The target is a CENP-V/GFA domain-containing protein from leotiomyceta.

Target sequence: MEEPVIYYGSCLCGGITYTLTGEPEQVVACYCSHCQKNAGSKYQIFAKYPSSSIDIEDPSDSMRYYTITKGTESGLPKEKHFCGNCGCTLWTVPWKHGGDIKLVRTSLIENGLAHFKPKAEIHKGQWTSDAL

Starting nanobody, numbered sequentially along the chain: EVQLVESGGGLVQPGGSLRLSCTASGMIFIDPVLGWYRQAPGNQRELAATIFPDGTQAYADSVKGRFTISRDKNTVYLQMNSLKPEDTAVYYCHLRDLSSQRRGPYYWGQGTQVTVSS

Predicted starting complex, target first:
Amino acid sequence: MEEPVIYYGSCLCGGITYTLTGEPEQVVACYCSHCQKNAGSKYQIFAKYPSSSIDIEDPSDSMRYYTITKGTESGLPKEKHFCGNCGCTLWTVPWKHGGDIKLVRTSLIENGLAHFKPKAEIHKGQWTSDAL
Amino acid sequence: EVQLVESGGGLVQPGGSLRLSCTASGMIFIDPVLGWYRQAPGNQRELAATIFPDGTQAYADSVKGRFTISRDKNTVYLQMNSLKPEDTAVYYCHLRDLSSQRRGPYYWGQGTQVTVSS
Repeated sequence: MEEPVIYYGSCLCGGITYTLTGEPEQVVACYCSHCQKNAGSKYQIFAKYPSSSIDIEDPSDSMRYYTITKGTESGLPKEKHFCGNCGCTLWTVPWKHGGDIKLVRTSLIENGLAHFKPKAEIHKGQWTSDAL
Repeated sequence: EVQLVESGGGLVQPGGSLRLSCTASGMIFIDPVLGWYRQAPGNQRELAATIFPDGTQAYADSVKGRFTISRDKNTVYLQMNSLKPEDTAVYYCHLRDLSSQRRGPYYWGQGTQVTVSS
């Protein structure tokens, strides 16, 4: 029997590490203003995972969160989870599912940008040109 | 130990009403966000309504106009009017304290069954 694939990720300083078991439910490129700010780029690529598929190691208790309550498309809050030592954003957790789903940033996963190719783009209309 | 204790669930006819309540205890909460999630068989758990420390409320589109969330300190209420069969679910009380940016657990009640059937 084949074992499920395991992906490995970490924050910038390495203080928070995690594993992802199996393939994501979806890989998305998101152009909304929150994703642009979080990524420092035109868009953010995230992999949608059940929280139960993610195993987190944070021995120094460095993880922090910020709750985004305004300007969400759904009108519902979502959380940004990040490393309090290095500032690196790990994922977004929409409140819609009470923490059962994480939208994992693929750039933090080993080989993640090469492996996790988005098959969907959302909010692309919020990016209107390459100006600036 | 944090405890959330729900009450008020039950069986009701379509068009009927129920009032859920939930009391959070076991620690001092500084900026508690309280809410109600629901889970029908075979579905993911979904937010129904939430109320912030400043009184701001948010509702799922499926319940807007029919459900009203309110709170009195660490007790949260959900008034459910004009109930429909699709509102049948286990309803869970939920608390998150916004006073810290440190990672903290989501606090959940055990759930109370709401059944809407003719």

Every structure and every statement about binding here comes from computation, and none from experiment.

The first design carries L98Y, in the binder's CDR3, and ranks far higher than the starting sequence. The leucine only grazes target T67, whereas the tyrosine lies against target Y65 and E79 and hydrogen bonds to E79. A ring tipped with a hydroxyl plausibly suits a site that has an aromatic residue beside a carboxylate. Elsewhere, binder Y37 and E46 gain contact with target H97, and binder H94 bonds to the backbone of target G98, while binder F52 leaves target T69 and P77. This design becomes the parent sequence.

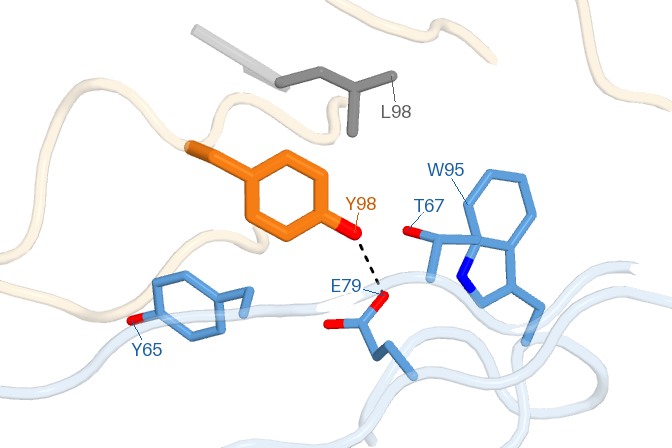
L98Y near target Y65, T67, E79 and W95, with the old side chain in gray, the new one in orange and target residues in blue. In every panel, a dashed line is a polar contact in that particular model; some don't hold up in repeat predictions, and the text doesn't count them.

With Y106L, also in CDR3, predicted affinity decreases sharply. Binder Y106 hydrogen bonds to target E79 and H81 and nestles against them and V93, G98 and G99. Leucine holds no lasting contact, and the binder shifts its pose. It is shorter and has no polar group, so it probably can neither fill this site nor satisfy its polar residues. Y106 stays.

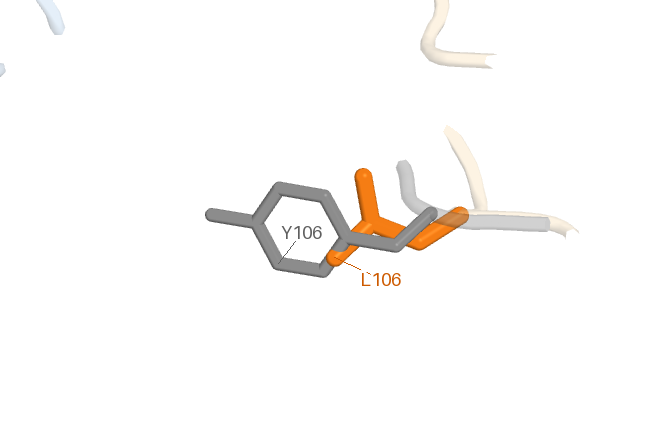
Y106L, with no target residue near enough to be drawn.

F52I/G104L, which pairs a CDR2 mutation with one in CDR3, scores below the parent sequence. Isoleucine at 52 touches target W95 just as phenylalanine does, and leucine at 104 loses the glycine's faint contact with target Y65. The more telling change may be indirect: binder Y98 gives up Y65 and E79 for target T67, while the backbones of binder D97 and S100 bond to Y65. CDR3 seems to rearrange, though either mutation could be responsible. Neither is kept.

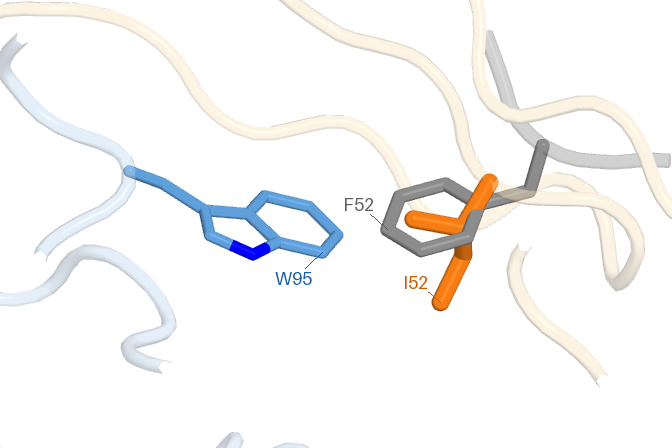
F52I beside target W95.

Computed binding goes down steeply for R96V/Y98R. In the parent sequence, binder R96 in CDR3 forms a salt bridge with target E79 and leans on target W95, while binder Y98 hydrogen bonds to the same glutamate. The variant cannot be placed reliably on the target, so its contacts are unknown. Moving the arginine to 98 apparently does not make up for removing both partners of E79.

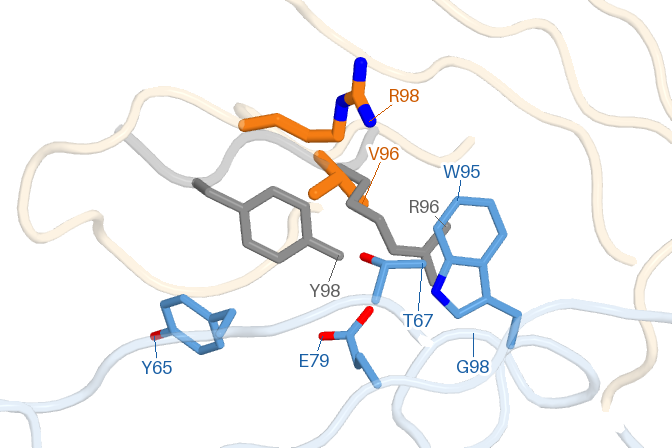
R96V/Y98R laid onto the parent pose, near target Y65, T67, E79, W95 and G98.

Y98K on its own ranks lower than the parent sequence. A lysine might be expected to pair with target E79, but this one only brushes target Y65. The tyrosine's ring contacts and hydrogen bond are gone, and binder Y106 also loses target H81. Position 98 appears to benefit more from a ring that fits than from a positive charge, and the tyrosine is retained.

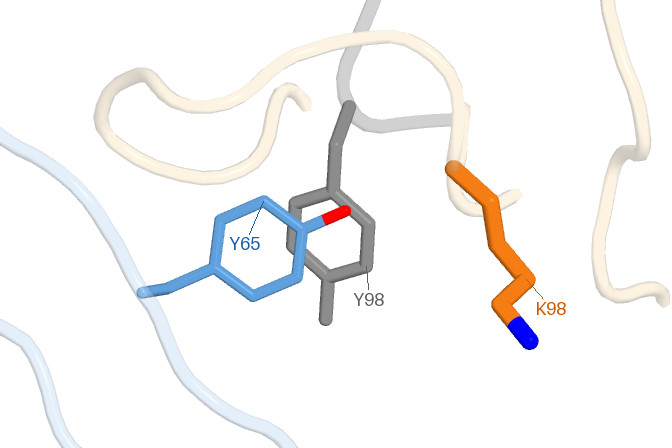
Y98K beside target Y65.

The next design, R96F/Y98R, scores far below the parent sequence. Phenylalanine could in principle stack with target W95, but it cannot replace the salt bridge from binder R96 to target E79, and the hydrogen bond from Y98 is removed as well. No dependable binding mode emerges, and the loss cannot be divided between the mutations.

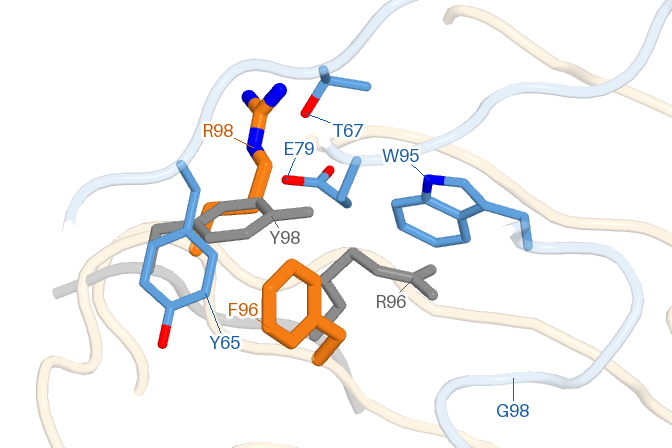
R96F/Y98R with target Y65, T67, E79, W95 and G98.

Q101Y, in CDR3, brings a large decrease in predicted affinity. The glutamine rests against target D61 and Y65, and with tyrosine the binder's position becomes uncertain. Perhaps a bulky, rigid ring fits poorly where a slender polar chain can adapt, but there are no new contacts to confirm this. The parent sequence is unchanged.

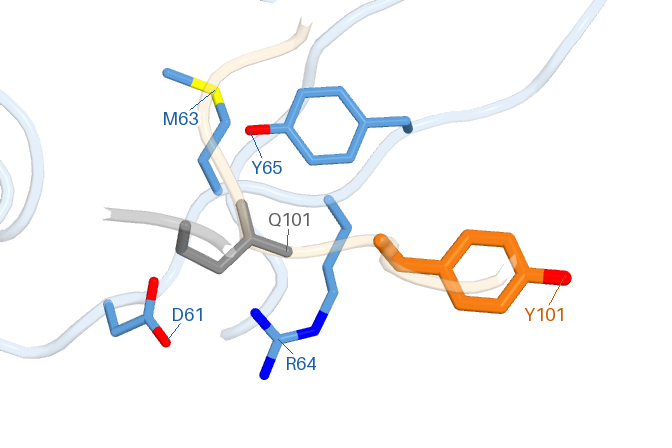
Q101Y laid onto the parent pose, near target D61, M63, R64 and Y65.

R96I ranks much lower than the parent sequence. It too leaves the binder without a trustworthy pose, and this time Y98 is intact, so replacing R96 is enough to do the damage. Isoleucine lacks both the reach and the charge that likely let arginine lie along target W95 while pairing with target E79.

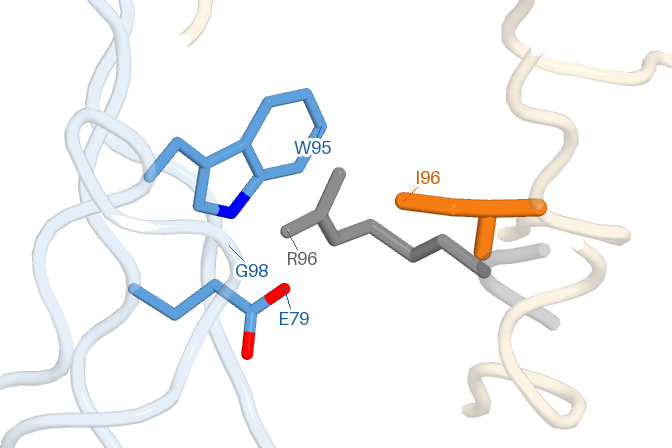
R96I with target E79, W95 and G98.

For R96Y/Y98D/P105S, all in CDR3, computed binding goes far down, and the arrangement of the complex is again unresolved. The design removes the salt bridge to target E79, along with the tyrosine and proline that contact target Y65. Aspartate at 98 could also repel E79. With so many changes together, the effect of P105S itself is unknown, and none is carried forward.

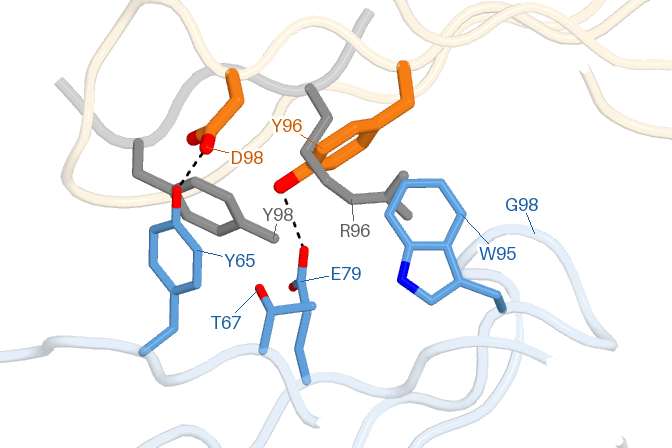
R96Y and Y98D near target Y65, T67, E79, W95 and G98.

Predicted affinity decreases with H94F/G104V, another CDR3 pair. Binder H94 hydrogen bonds to the backbone of target G98. Phenylalanine cannot do so and meets target W95 instead, while valine at 104 settles against target Y65. The pose moves, taking binder Y37 and E46 off target H97 and binder Y98 off Y65. The new nonpolar contacts seem not to repay these losses, although neither mutation is tested alone. Both are dropped.

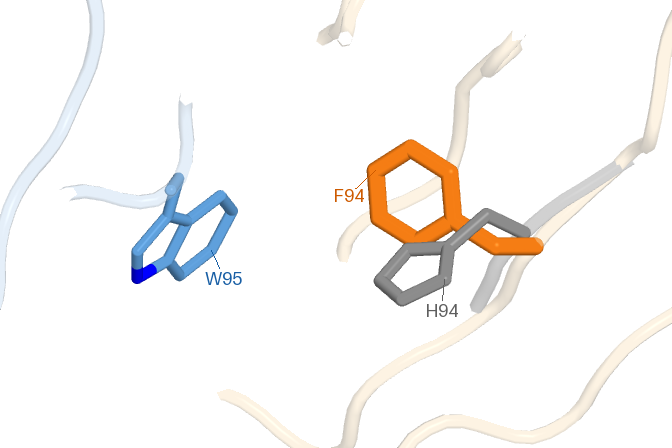
H94F beside target W95.

Q101R/R102S scores above the parent sequence. Arginine at 101 exchanges the glutamine's contacts with target D61 and Y65 for a salt bridge to D61, though it also comes near the like charge of target R64. Binder position 102 has no persistent contact as either arginine or serine. The salt bridge may help, but so may removing an unpaired charge from the loop, and the two cannot be separated. This design is the new parent sequence.

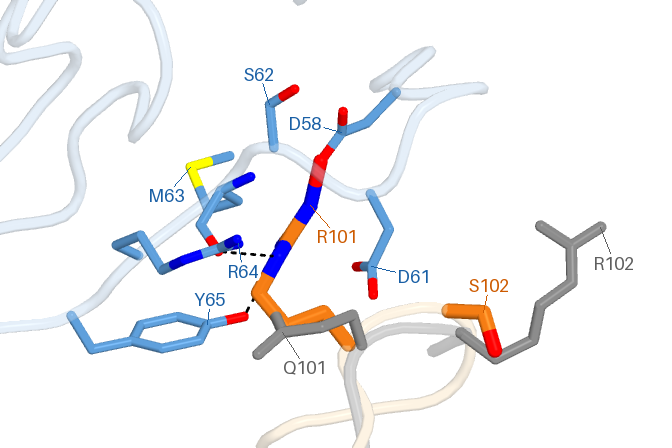
Q101R/R102S near target D61, S62, M63, R64 and Y65.

On this background, R96V alone ranks far lower. Here the complex is still defined well enough to read: valine keeps contact with target W95, but the salt bridge to target E79 disappears, and binder E46 loses target H97. Touching the tryptophan is evidently insufficient. The charge pair is the likeliest reason that arginine outperforms both valine and isoleucine, and R96 remains.

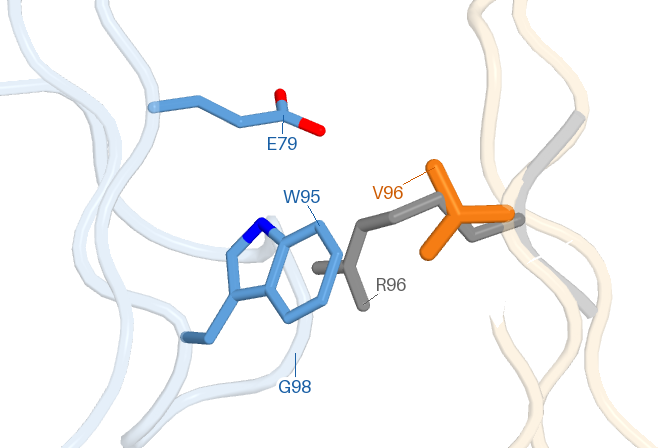
R96V with target E79, W95 and G98.

T50W/R96L/Y106E sends computed binding down by a wide margin and yields no credible pose. Binder T50, in CDR2, already touches target W95, so a tryptophan there may crowd it. The other mutations remove the R96 salt bridge and the Y106 hydrogen bonds, and may put a negative charge next to target E79. Since changing 96 or 106 alone is already costly, little can be concluded about T50W.

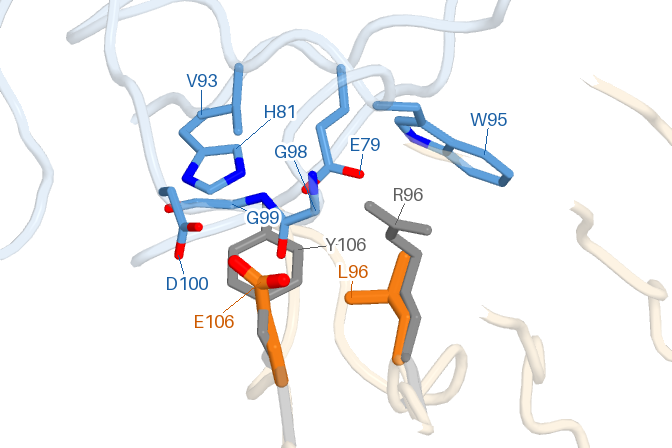
R96L and Y106E laid onto the parent pose, near target E79, H81, V93, W95 and G98.

F52Y/Y106F also scores well below the parent sequence, with the binder's placement left in doubt. Chemically the changes are small: one hydroxyl is added to the ring that contacts target W95, and one is removed from the ring that bonds to target E79 and H81. Losing those hydrogen bonds is a reasonable explanation and agrees with Y106L, but F52Y may contribute. Both are discarded.

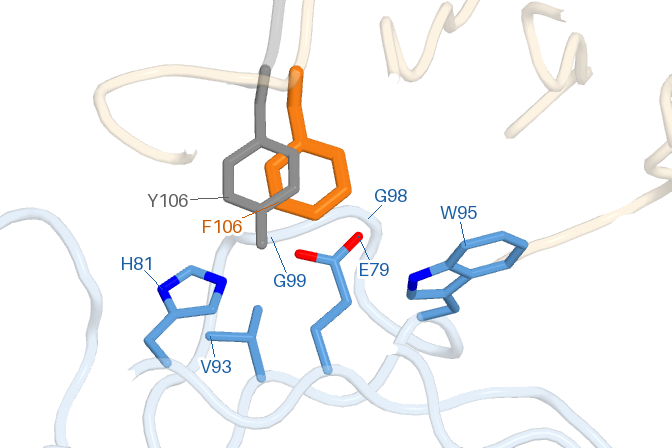
Y106F among target E79, H81, V93, W95, G98 and G99.

With F52S/A58F/R101K, predicted affinity increases. In CDR2, serine at 52 retains only a trace of the contact with target W95, while phenylalanine at 58 reaches target T69, P77 and W95, which the alanine does not engage. Framework residue L47 of the binder also gains W95. Lysine at 101 loses the salt bridge and only skims target D61, but no longer sits close to target R64. Relocating the aromatic ring from 52 to 58 plausibly covers this largely nonpolar patch better, though no mutation is isolated. All three enter the parent sequence.

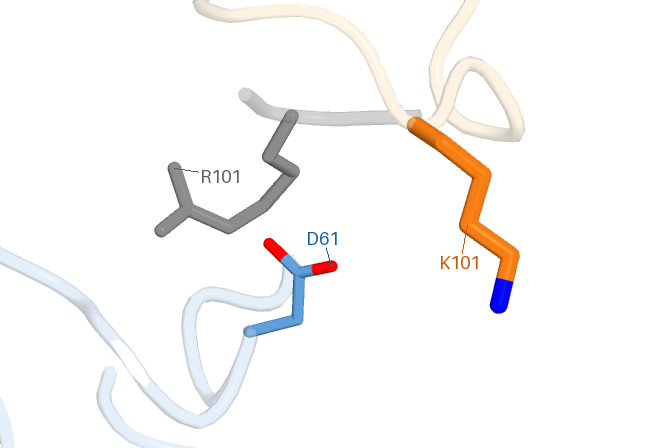
R101K beside target D61.

S100N/K101R ranks about level with the parent sequence. Binder position 100 makes no stable contact as serine or asparagine. Arginine at 101 restores the salt bridge to target D61 and lies against target R64 and Y65, again bringing like charges together. Attraction and repulsion may roughly cancel, which cautions against crediting that salt bridge for the earlier gain. S100 and K101 stay.

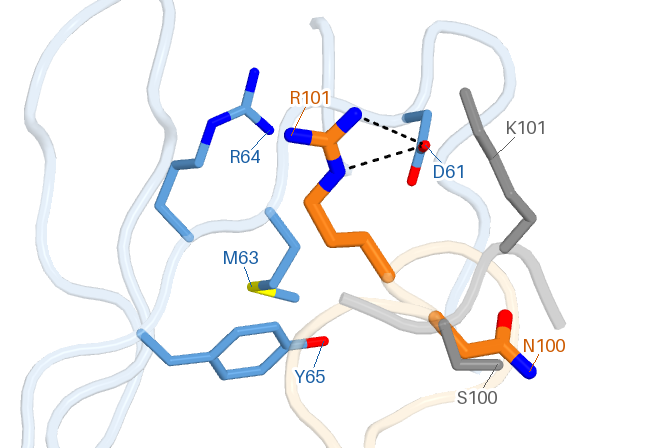
S100N/K101R near target D61, M63, R64 and Y65.

Computed binding is essentially unchanged by R103E/G104P. Neither of these CDR3 residues holds a contact in the parent sequence. The new glutamate touches target H81 and forms a salt bridge with target K102, and the proline meets target Y65. Meanwhile, binder Q44 and R45 lose their contacts with target H97, and binder Y106 no longer rests against H81. Gains and losses appear to offset each other, and the mutations are not adopted.

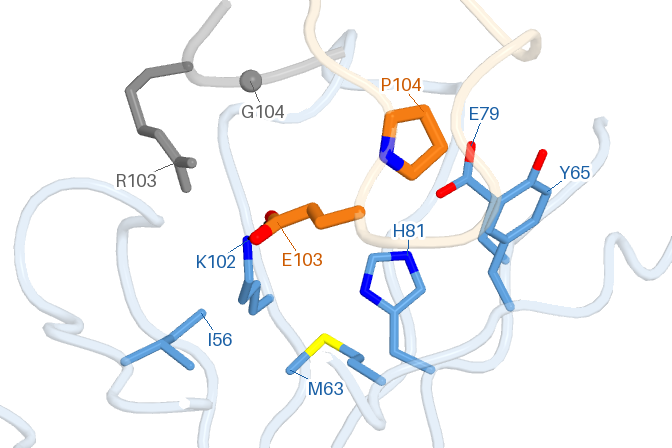
R103E/G104P near target Y65, E79, H81 and K102.

The best design overall therefore carries F52S/A58F/L98Y/Q101K/R102S. It ranks far higher than the starting nanobody, and its interface is predicted with confidence.

Final sequence: EVQLVESGGGLVQPGGSLRLSCTASGMIFIDPVLGWYRQAPGNQRELAATISPDGTQFYADSVKGRFTISRDKNTVYLQMNSLKPEDTAVYYCHLRDYSSKSRGPYYWGQGTQVTVSS

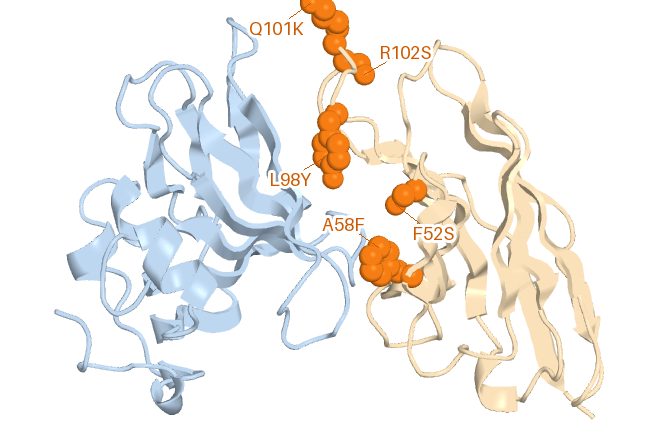
The final complex, with the target in pale blue, the binder in pale orange and the side chains that differ from the start as orange spheres.

Against this target, the predictions favor a binder that surrounds target E79 with well-placed partners: arginine at 96 for the salt bridge, tyrosine at 98 to add a hydrogen bond while covering target Y65, and tyrosine at 106 to bond to both E79 and H81. Target W95 is the other focus, contacted by binder V33, L47, T50, R96 and F58. An aromatic ring at 58, with a small residue at 52, extends that coverage to target T69 and P77, although it is supported only as part of a combined change.

The target loop from W95 to D100 is held largely by the nanobody framework, through Y37, Q44, R45, E46, L47 and W108, with H94 bonding to the backbone of target G98. The predictions favor preserving these contacts. Positions 100 to 103 of the binder appear more forgiving, with either lysine or arginine acceptable at 101. The changes to avoid are uncharged residues at 96, replacement of either tyrosine at 98 or 106, and an aromatic ring at 101. Larger nonpolar residues at 104 also call for caution, as both designs that carry one along with another mutation rank lower.